Client: What is the target, and where does the binder sit on it?

Consultant: It is an ImmA/IrrE family metallo-endopeptidase from Actinobaculum sp. 352, possibly just one domain of it. A helical minibinder of 86 residues lies against a largely hydrophobic patch on its helices. All structures and outcomes here are computational predictions, and real binding may differ.

Client: The target sequence is: MMSFTDLCDYAHEIDVTIVWARMAGTYAAAVDAATRTVYLDNRLDQHPAELVSAFAHELGHLALGHVGPQDAKGEDRADEWAARRLISPVEYAAAERILGPNPFLLGVELGVTMRIVRAWQRVAASSPCVVSEPGVRLSSYSSRALPRVSGDEPDLLFDF

The starting binder, our first lead, is: MRLIDLLKKMDEGDSETKEELIQIVKDYFEYELGDPDDYSDEEKDIIILAAIIYAARNGVDLTDKEEFSESLSDFIIYFRAEFKEQ

Predicted complex (target, then binder):
């Protein structure tokens, strides 16, 4: 799992400039591929999970060669790129075994946003060999073994 | 602290300590998030567990009820940030 410091080190290794600024509206971050600059909203220093998630997402756009605005598919690919760097398969499997597949709880445990957890889950469902160690199958296996406070039904909270 | 270690500590603590943590989160939510009828019972349970995990991940001593109660202001900031994209 990459920390914020690890992401900064990565950005510097690939000649990416990081600029802290007050972003317009509700934008957390942005990237300008032409200048190889990632902009991070000043308010993110109070929100570590959103900070690492937004930062990795923008680096994903650069890593994937995205230029200019992306459609939903391009945004999903950047989220998947970020999820692969922010979430280790071993740590994900351990968390899911105990908490189940709930993206909000997993996000709290893993220190990322729900959006990044959902991106991890999309990758696991479509490409088992990327996360296909016992961890992928552990979601259904771990649910049988996990101590539970209440039912293990799918969680609707994460559509907020 | 590992999540499995957190859950073991909660299970090994007396039931009154676990119930006190739960009640602290419930009281804080009613004060900070408005009408409890906006959330289902399942949603409330998930939020309570999330608050406890968040505190533990940030190094809060869960046997110190005052420290835990004080940590909830950080959790509420995290919680609101998760839902501002809606």
């Amino acid at each position: 799992m990459m920390s914020f410091t690890d992401l900064c080190d990565y950005a510097h290794e690939i000649d990416v400039t990081i600029v802290w600024a007050r972003m317009a509206g509700t934008y957390a971050a942005a990237v300008d591929a032409a200048t190889r600059t990632v902009y991070l909203d000043n308010r993110l220093d109070q929100h570590p999970a959103e900070l690492v998630s937004a930062f990795a997402h923008e680096l994903g756009h650069l890593a994937l060669g995205h230029v200019g605005p992306q459609d939903a598919k391009g945004e999903d690919r950047a989220d998947e790129w970020a999820a692969r760097r922010l979430i280790s398969p071993v740590e994900y499997a351990a968390a899911e075994r105990i908490l189940g597949p709930n993206p909000f709880l997993l996000g709290v445990e893993l220190g990322v946003t729900m959006r990044i957890v959902r991106a991890w889950q999309r990758v696991a469902a479509s490409s088992p060999c990327v996360v296909s160690e016992p961890g992928v199958r552990l979601s259904s296996y771990s649910s049988r073994a996990l101590p539970r406070v209440s039912g293990d039904e799918p969680d609707l909270l994460f559509d907020f | 602290m590992r999540l499995i270690d957190l859950l073991k500590k909660m299970d090994e603590g007396d039931s009154e300590t676990k119930e006190e943590l739960i009640q602290i989160v419930k009281d804080y939510f009613e004060y900070e998030l408005g009408d409890p009828d906006d959330y289902s019972d399942e949603e409330k349970d998930i939020i309570i567990l999330a608050a406890i995990i968040y505190a533990a991940r940030n190094g809060v001593d869960l046997t110190d009820k005052e420290e835990f109660s004080e940590s909830l202001s950080d959790f509420i900031i995290y919680f609101r940030a998760e839902f501002k994209e809606q």

The first trial makes Y78L and E82F in the binder's fourth helix. Which way does binding move?

Consultant: Sharply downward, by prediction. Binder Y78 rests against target F104 and V108, while binder E82 meets F104 and T113 and hydrogen-bonds to the M114 backbone. The variant cannot be placed reliably, so its contacts are unknown. Losing an aromatic ring and a polar anchor together may be too much.

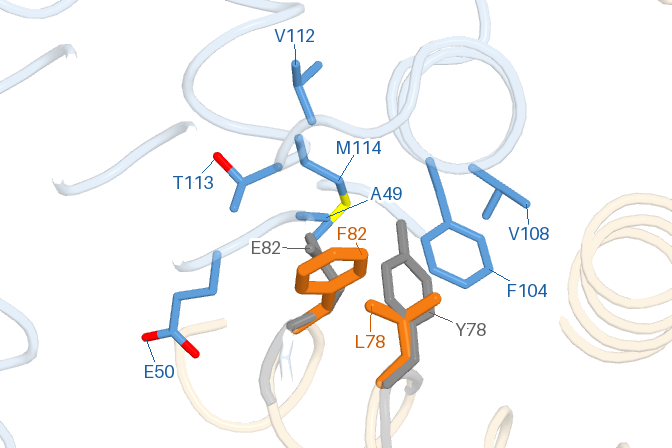
Y78L and E82F laid onto the earlier pose near target F104, V108, T113 and M114, with old side chains gray, new ones orange and target residues blue. In every panel, a dashed line is a polar contact in that particular model; the description keeps to bonds found in a majority of the models.

Client: Is a variant with L3M in the first helix and F75Y in the fourth likely to gain or lose affinity?

Consultant: Likely to lose it. Binder L3 touches target I98, L99 and E109, but methionine keeps only E109. Binder F75 lies against target F104, which tyrosine only grazes in the altered pose. Both weaken hydrophobic contact, so either could be responsible.

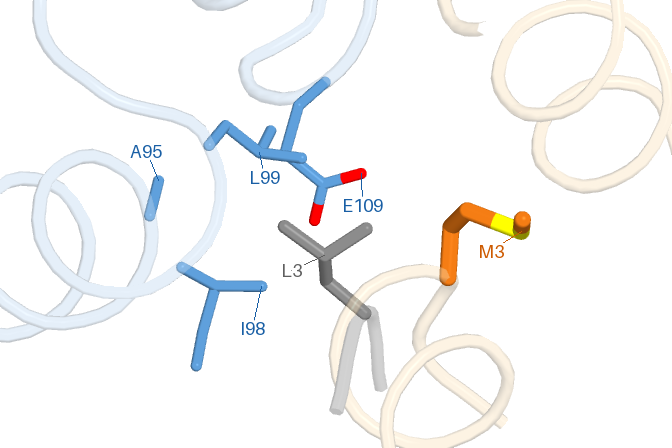
L3M beside target A95, I98, L99 and E109.

Client: Do L7M and E82L enhance affinity over the current lead?

Consultant: No, predicted affinity is greatly diminished. In the binder's first helix, position 7 goes from resting on target I98 to brushing it. Leucine at binder position 82 still meets target F104 and T113, but cannot hydrogen-bond to the M114 backbone. That bond may matter, though its loss is not isolated.

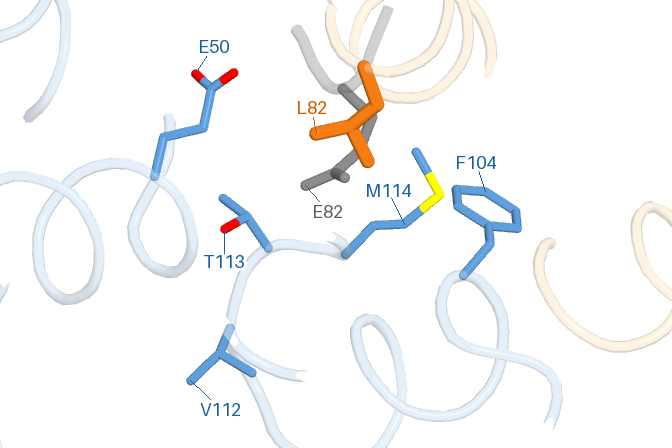
E82L near target F104, T113 and M114.

Client: In what direction, if any, do E43Q and I53V in the third helix move binding?

Consultant: Downward, in the model. Binder position 43 makes no lasting target contact either way. Binder I53 spans target L99, V108 and E109, and the shorter valine no longer reaches L99. That lost reach is a plausible cause, although the binder also resettles.

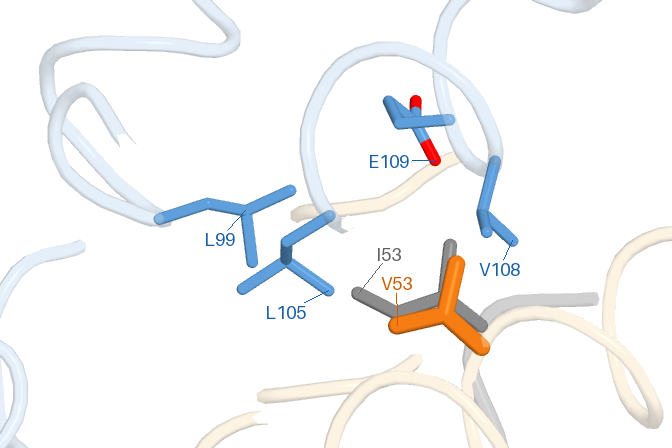
I53V among target L99, L105, V108 and E109.

Client: Should Y78P with A81L, both in the fourth helix, gain or lose affinity?

Consultant: A loss is expected. Binder Y78 covers target F104 and V108, whereas proline only skims F104 and E50 and may distort the helix. At binder position 81, leucine hardly meets target E50, just like alanine, and offers nothing to its charge.

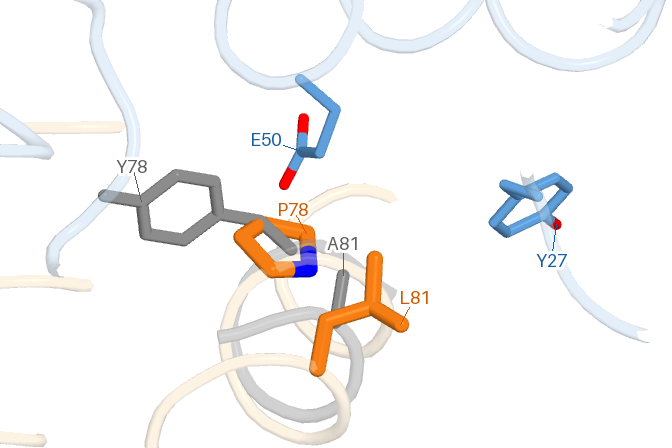
Y78P and A81L near target Y27 and E50, with the old binder laid onto the new pose.

Client: Is affinity enhanced by L7I together with Q86H at the binder's C-terminus?

Consultant: No, it is predicted to be comparable, and the lead stays. Isoleucine keeps leucine's hydrophobic contact with target I98. Binder Q86 has no persistent partner, while histidine touches target M114 and hydrogen-bonds to R118. Those added contacts bring no evident net benefit.

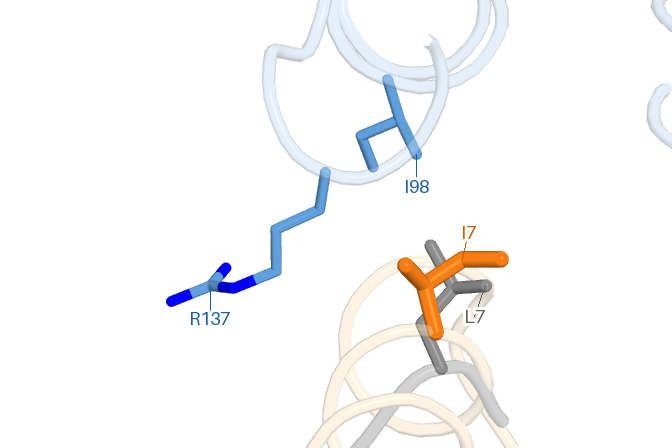
L7I near target I98 and R137, with the old binder laid onto the new pose.

Client: Where do M10L in the first helix and A81R in the fourth take binding?

Consultant: Strongly upward, by prediction, so this becomes the current lead. Binder A81 scarcely reaches target E50, but the long, positive arginine forms a salt bridge with it. Binder position 10 goes from no stable contact to a glancing one with target Y141. The charge pair is an appealing explanation, but the binder also repositions, and leucine may contribute.

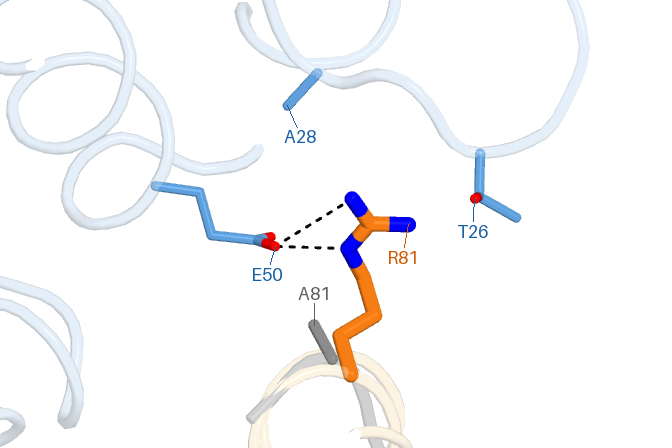
A81R near target T26, A28 and E50, with the old binder laid onto the new pose.

Client: With those carried forward, assess I22L in the second helix and I48K in the third.

Consultant: They are likely to lose a great deal of affinity. In the current lead, both binder isoleucines lie against target Y141, and neither replacement keeps hold of the target. The aromatic ring presumably suits a snug hydrophobic surface, which a differently branched residue and a charged one may spoil.

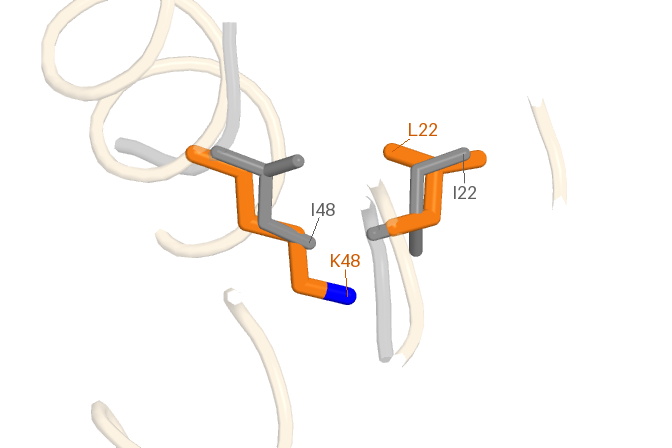
I22L and I48K, with the old binder laid onto the new pose and no target residue close enough to draw.

Client: Does the variant with D45E in the third helix and F75L show enhanced affinity?

Consultant: No, it is expected to be much diminished. Binder D45 sits against target L138 and S142, and binder F75 against F104. No dependable arrangement emerges for the variant. A longer acid might crowd that loop, or leucine might cover F104 poorly, but both ideas are conjecture.

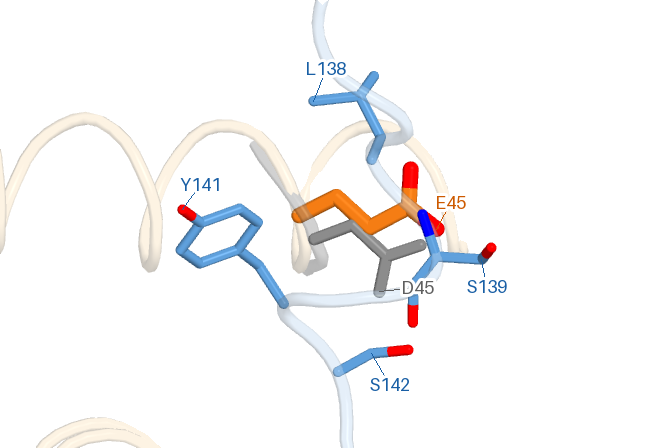
D45E laid onto the earlier pose beside target L138, S139, Y141 and S142.

Client: Which way do L10F and I53A move binding?

Consultant: The prediction is downward. Binder position 10 loses its faint touch on target Y141. Alanine at binder position 53 gives up target L99 and only grazes V108 and E109. Binder R2 gains a salt bridge to E109 as things rearrange, evidently without compensating. As with valine, a smaller residue at 53 probably underfills the space.

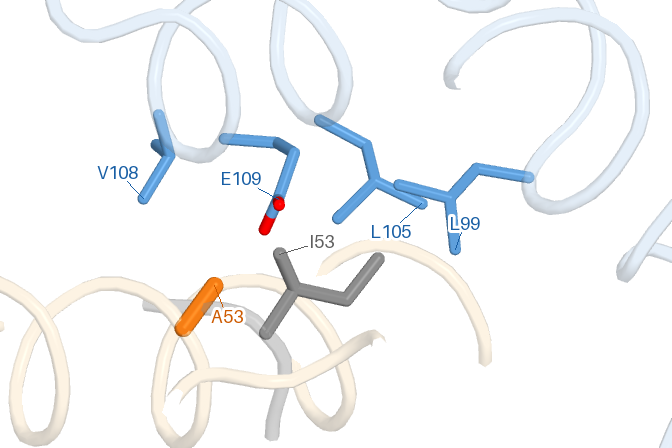
I53A among target L99, L105, V108 and E109.

Client: Gain or loss for D37E, in a binder loop, with A50L in the third helix?

Consultant: A large loss is likely. Binder D37 has no regular target partner, whereas binder A50 sits directly against target F104. The model finds no trustworthy placement for the variant. My inference is that leucine is too bulky where a methyl group already meets the ring.

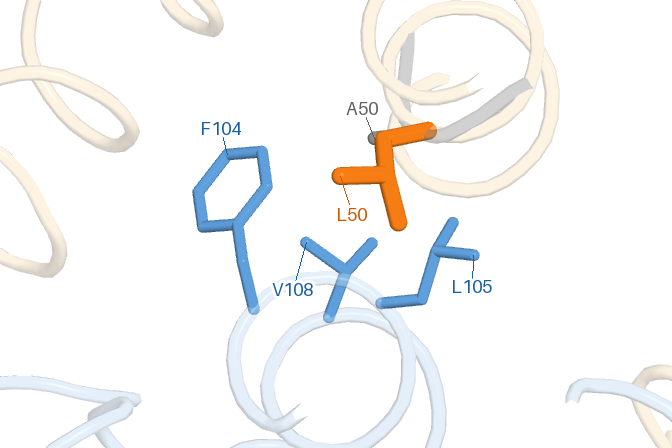
A50L laid onto the earlier pose beside target F104, L105 and V108.

Client: Do V25M in the second helix and R81K improve on the current lead's affinity?

Consultant: No, computed affinity is diminished. Binder position 25 stays out of steady contact. Lysine at 81 preserves arginine's salt bridge to target E50, and also touches target Y27 and hydrogen-bonds to its backbone. These contacts do not explain the decline. Arginine's geometry may fit better, or methionine may disturb the binder's fold.

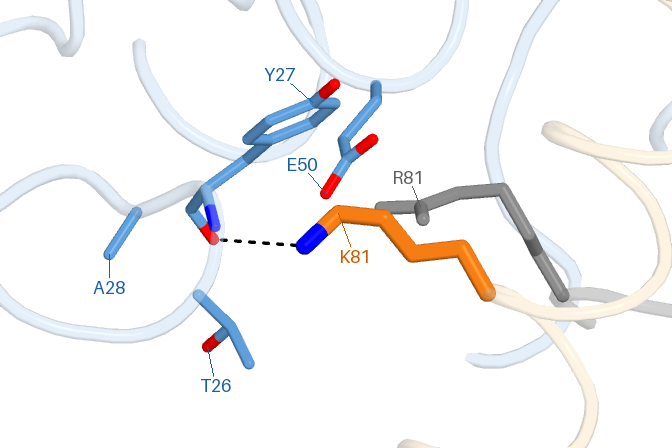
R81K near target T26, Y27, A28 and E50.

Client: In what direction does binding go with L3F and, in the second helix, K18P?

Consultant: Downward, as modelled. Binder L3 fits against target I98, L99 and E109, while the bulkier phenylalanine only brushes L99. Binder K18 touches target S140 and Y141 and hydrogen-bonds to S140, including its backbone. Proline retains just a trace of the Y141 contact and may strain the helix.

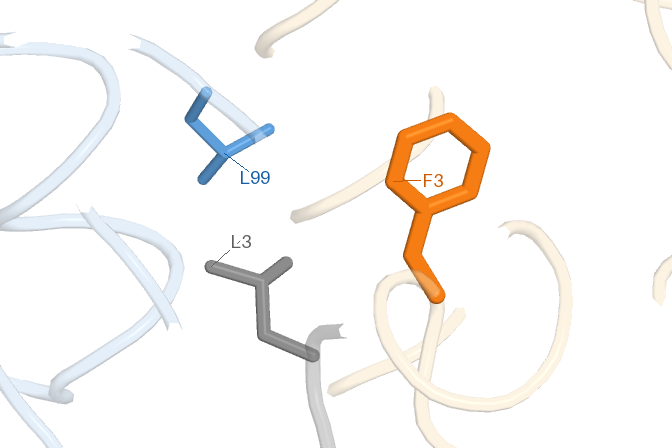
L3F beside target L99, with the old binder laid onto the new pose.

Client: Is L10Y with I48V likely to gain or lose affinity?

Consultant: Likely to lose it heavily. Binder L10 touches target Y141 lightly and binder I48 more fully, and both replacements lose contact. Binder I46 also parts from target L105. This again suggests that the surface around Y141 depends on well-fitted aliphatic side chains.

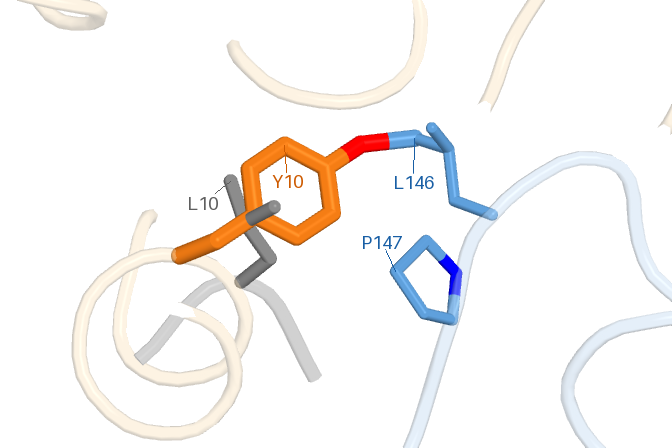
L10Y near target L146 and P147, with the old binder laid onto the new pose.

Client: Is affinity enhanced with K26Y in the second helix plus F75Y?

Consultant: No, the prediction is far weaker binding. Binder K26 lies along target S143, a contact tyrosine loses. Binder Y75 does keep its hold on target F104 this time, but binder I53 separates from target E109, and binder F83 from M114. Either substitution could cause that wider displacement.

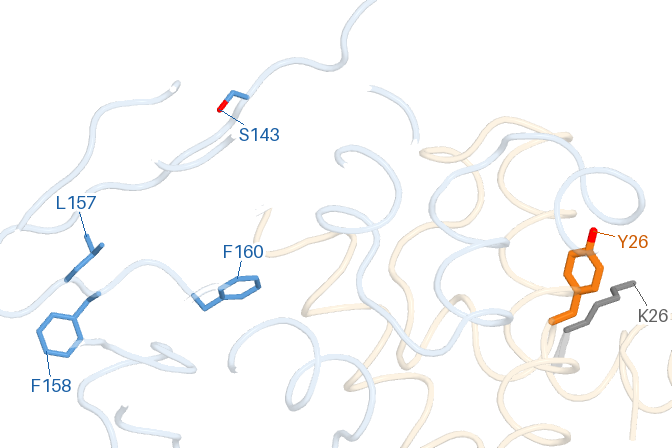
K26Y near target S143, L157, F158 and F160.

Client: Which way do F83V and E85A, late in the fourth helix, move binding?

Consultant: Upward, by prediction, making this the current lead. Binder F83 touches target F104 and M114, while valine has no lasting target contact, and neither residue at 85 has one. The contacts do not account for the gain. Removing bulk or a negative charge may let the binder settle better.

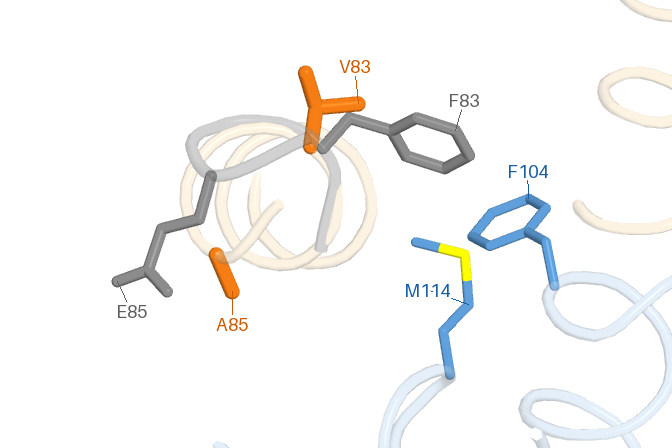
F83V and E85A near target F104 and M114.

Client: Which design is best overall?

Consultant: That one, carrying M10L, A81R, F83V and E85A. It is predicted to bind far better than the start, with a confidently modelled interface. Its sequence is: MRLIDLLKKLDEGDSETKEELIQIVKDYFEYELGDPDDYSDEEKDIIILAAIIYAARNGVDLTDKEEFSESLSDFIIYFRREVKAQ

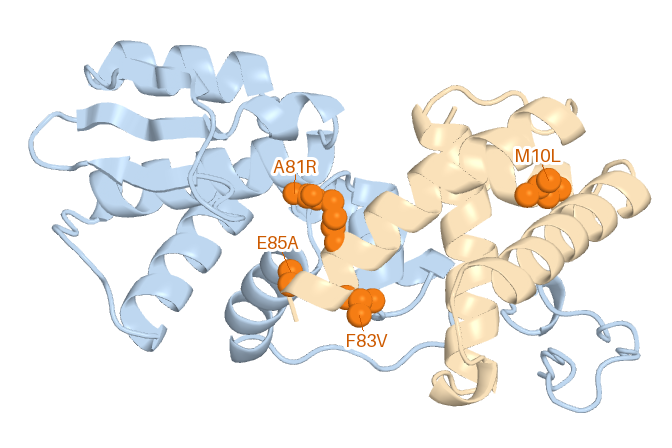
The whole final complex, with the target pale blue, the binder pale orange and side chains that differ from the start as orange spheres.

Client: So what does this target want from a binder?

Consultant: The predictions favor close hydrophobic packing around target F104, with a small alanine at binder position 50 and aromatic F75, Y78 and F79. Binder L3 and I53 cover the neighboring patch around target L99 and E109, while binder I46 and L49 meet L105. Target Y141 takes an aliphatic surface from binder I22, I48, L49 and I52.

Around these, they favor polar partners: binder R81 for target E50, R57 for E109, E82 for the M114 backbone and K26 for S143. Binder K18 and D45 also seem worth keeping, while the ring at 83 appears dispensable.

Since the substitutions come in pairs, the cautions are inferences. The predictions argue against bulk at binder position 50, smaller residues at 48 or 53, charge at 48, aromatics at 3 or 10, hydrophobic replacements at 82, swapping out F75 or Y78, and proline in the contacting helices.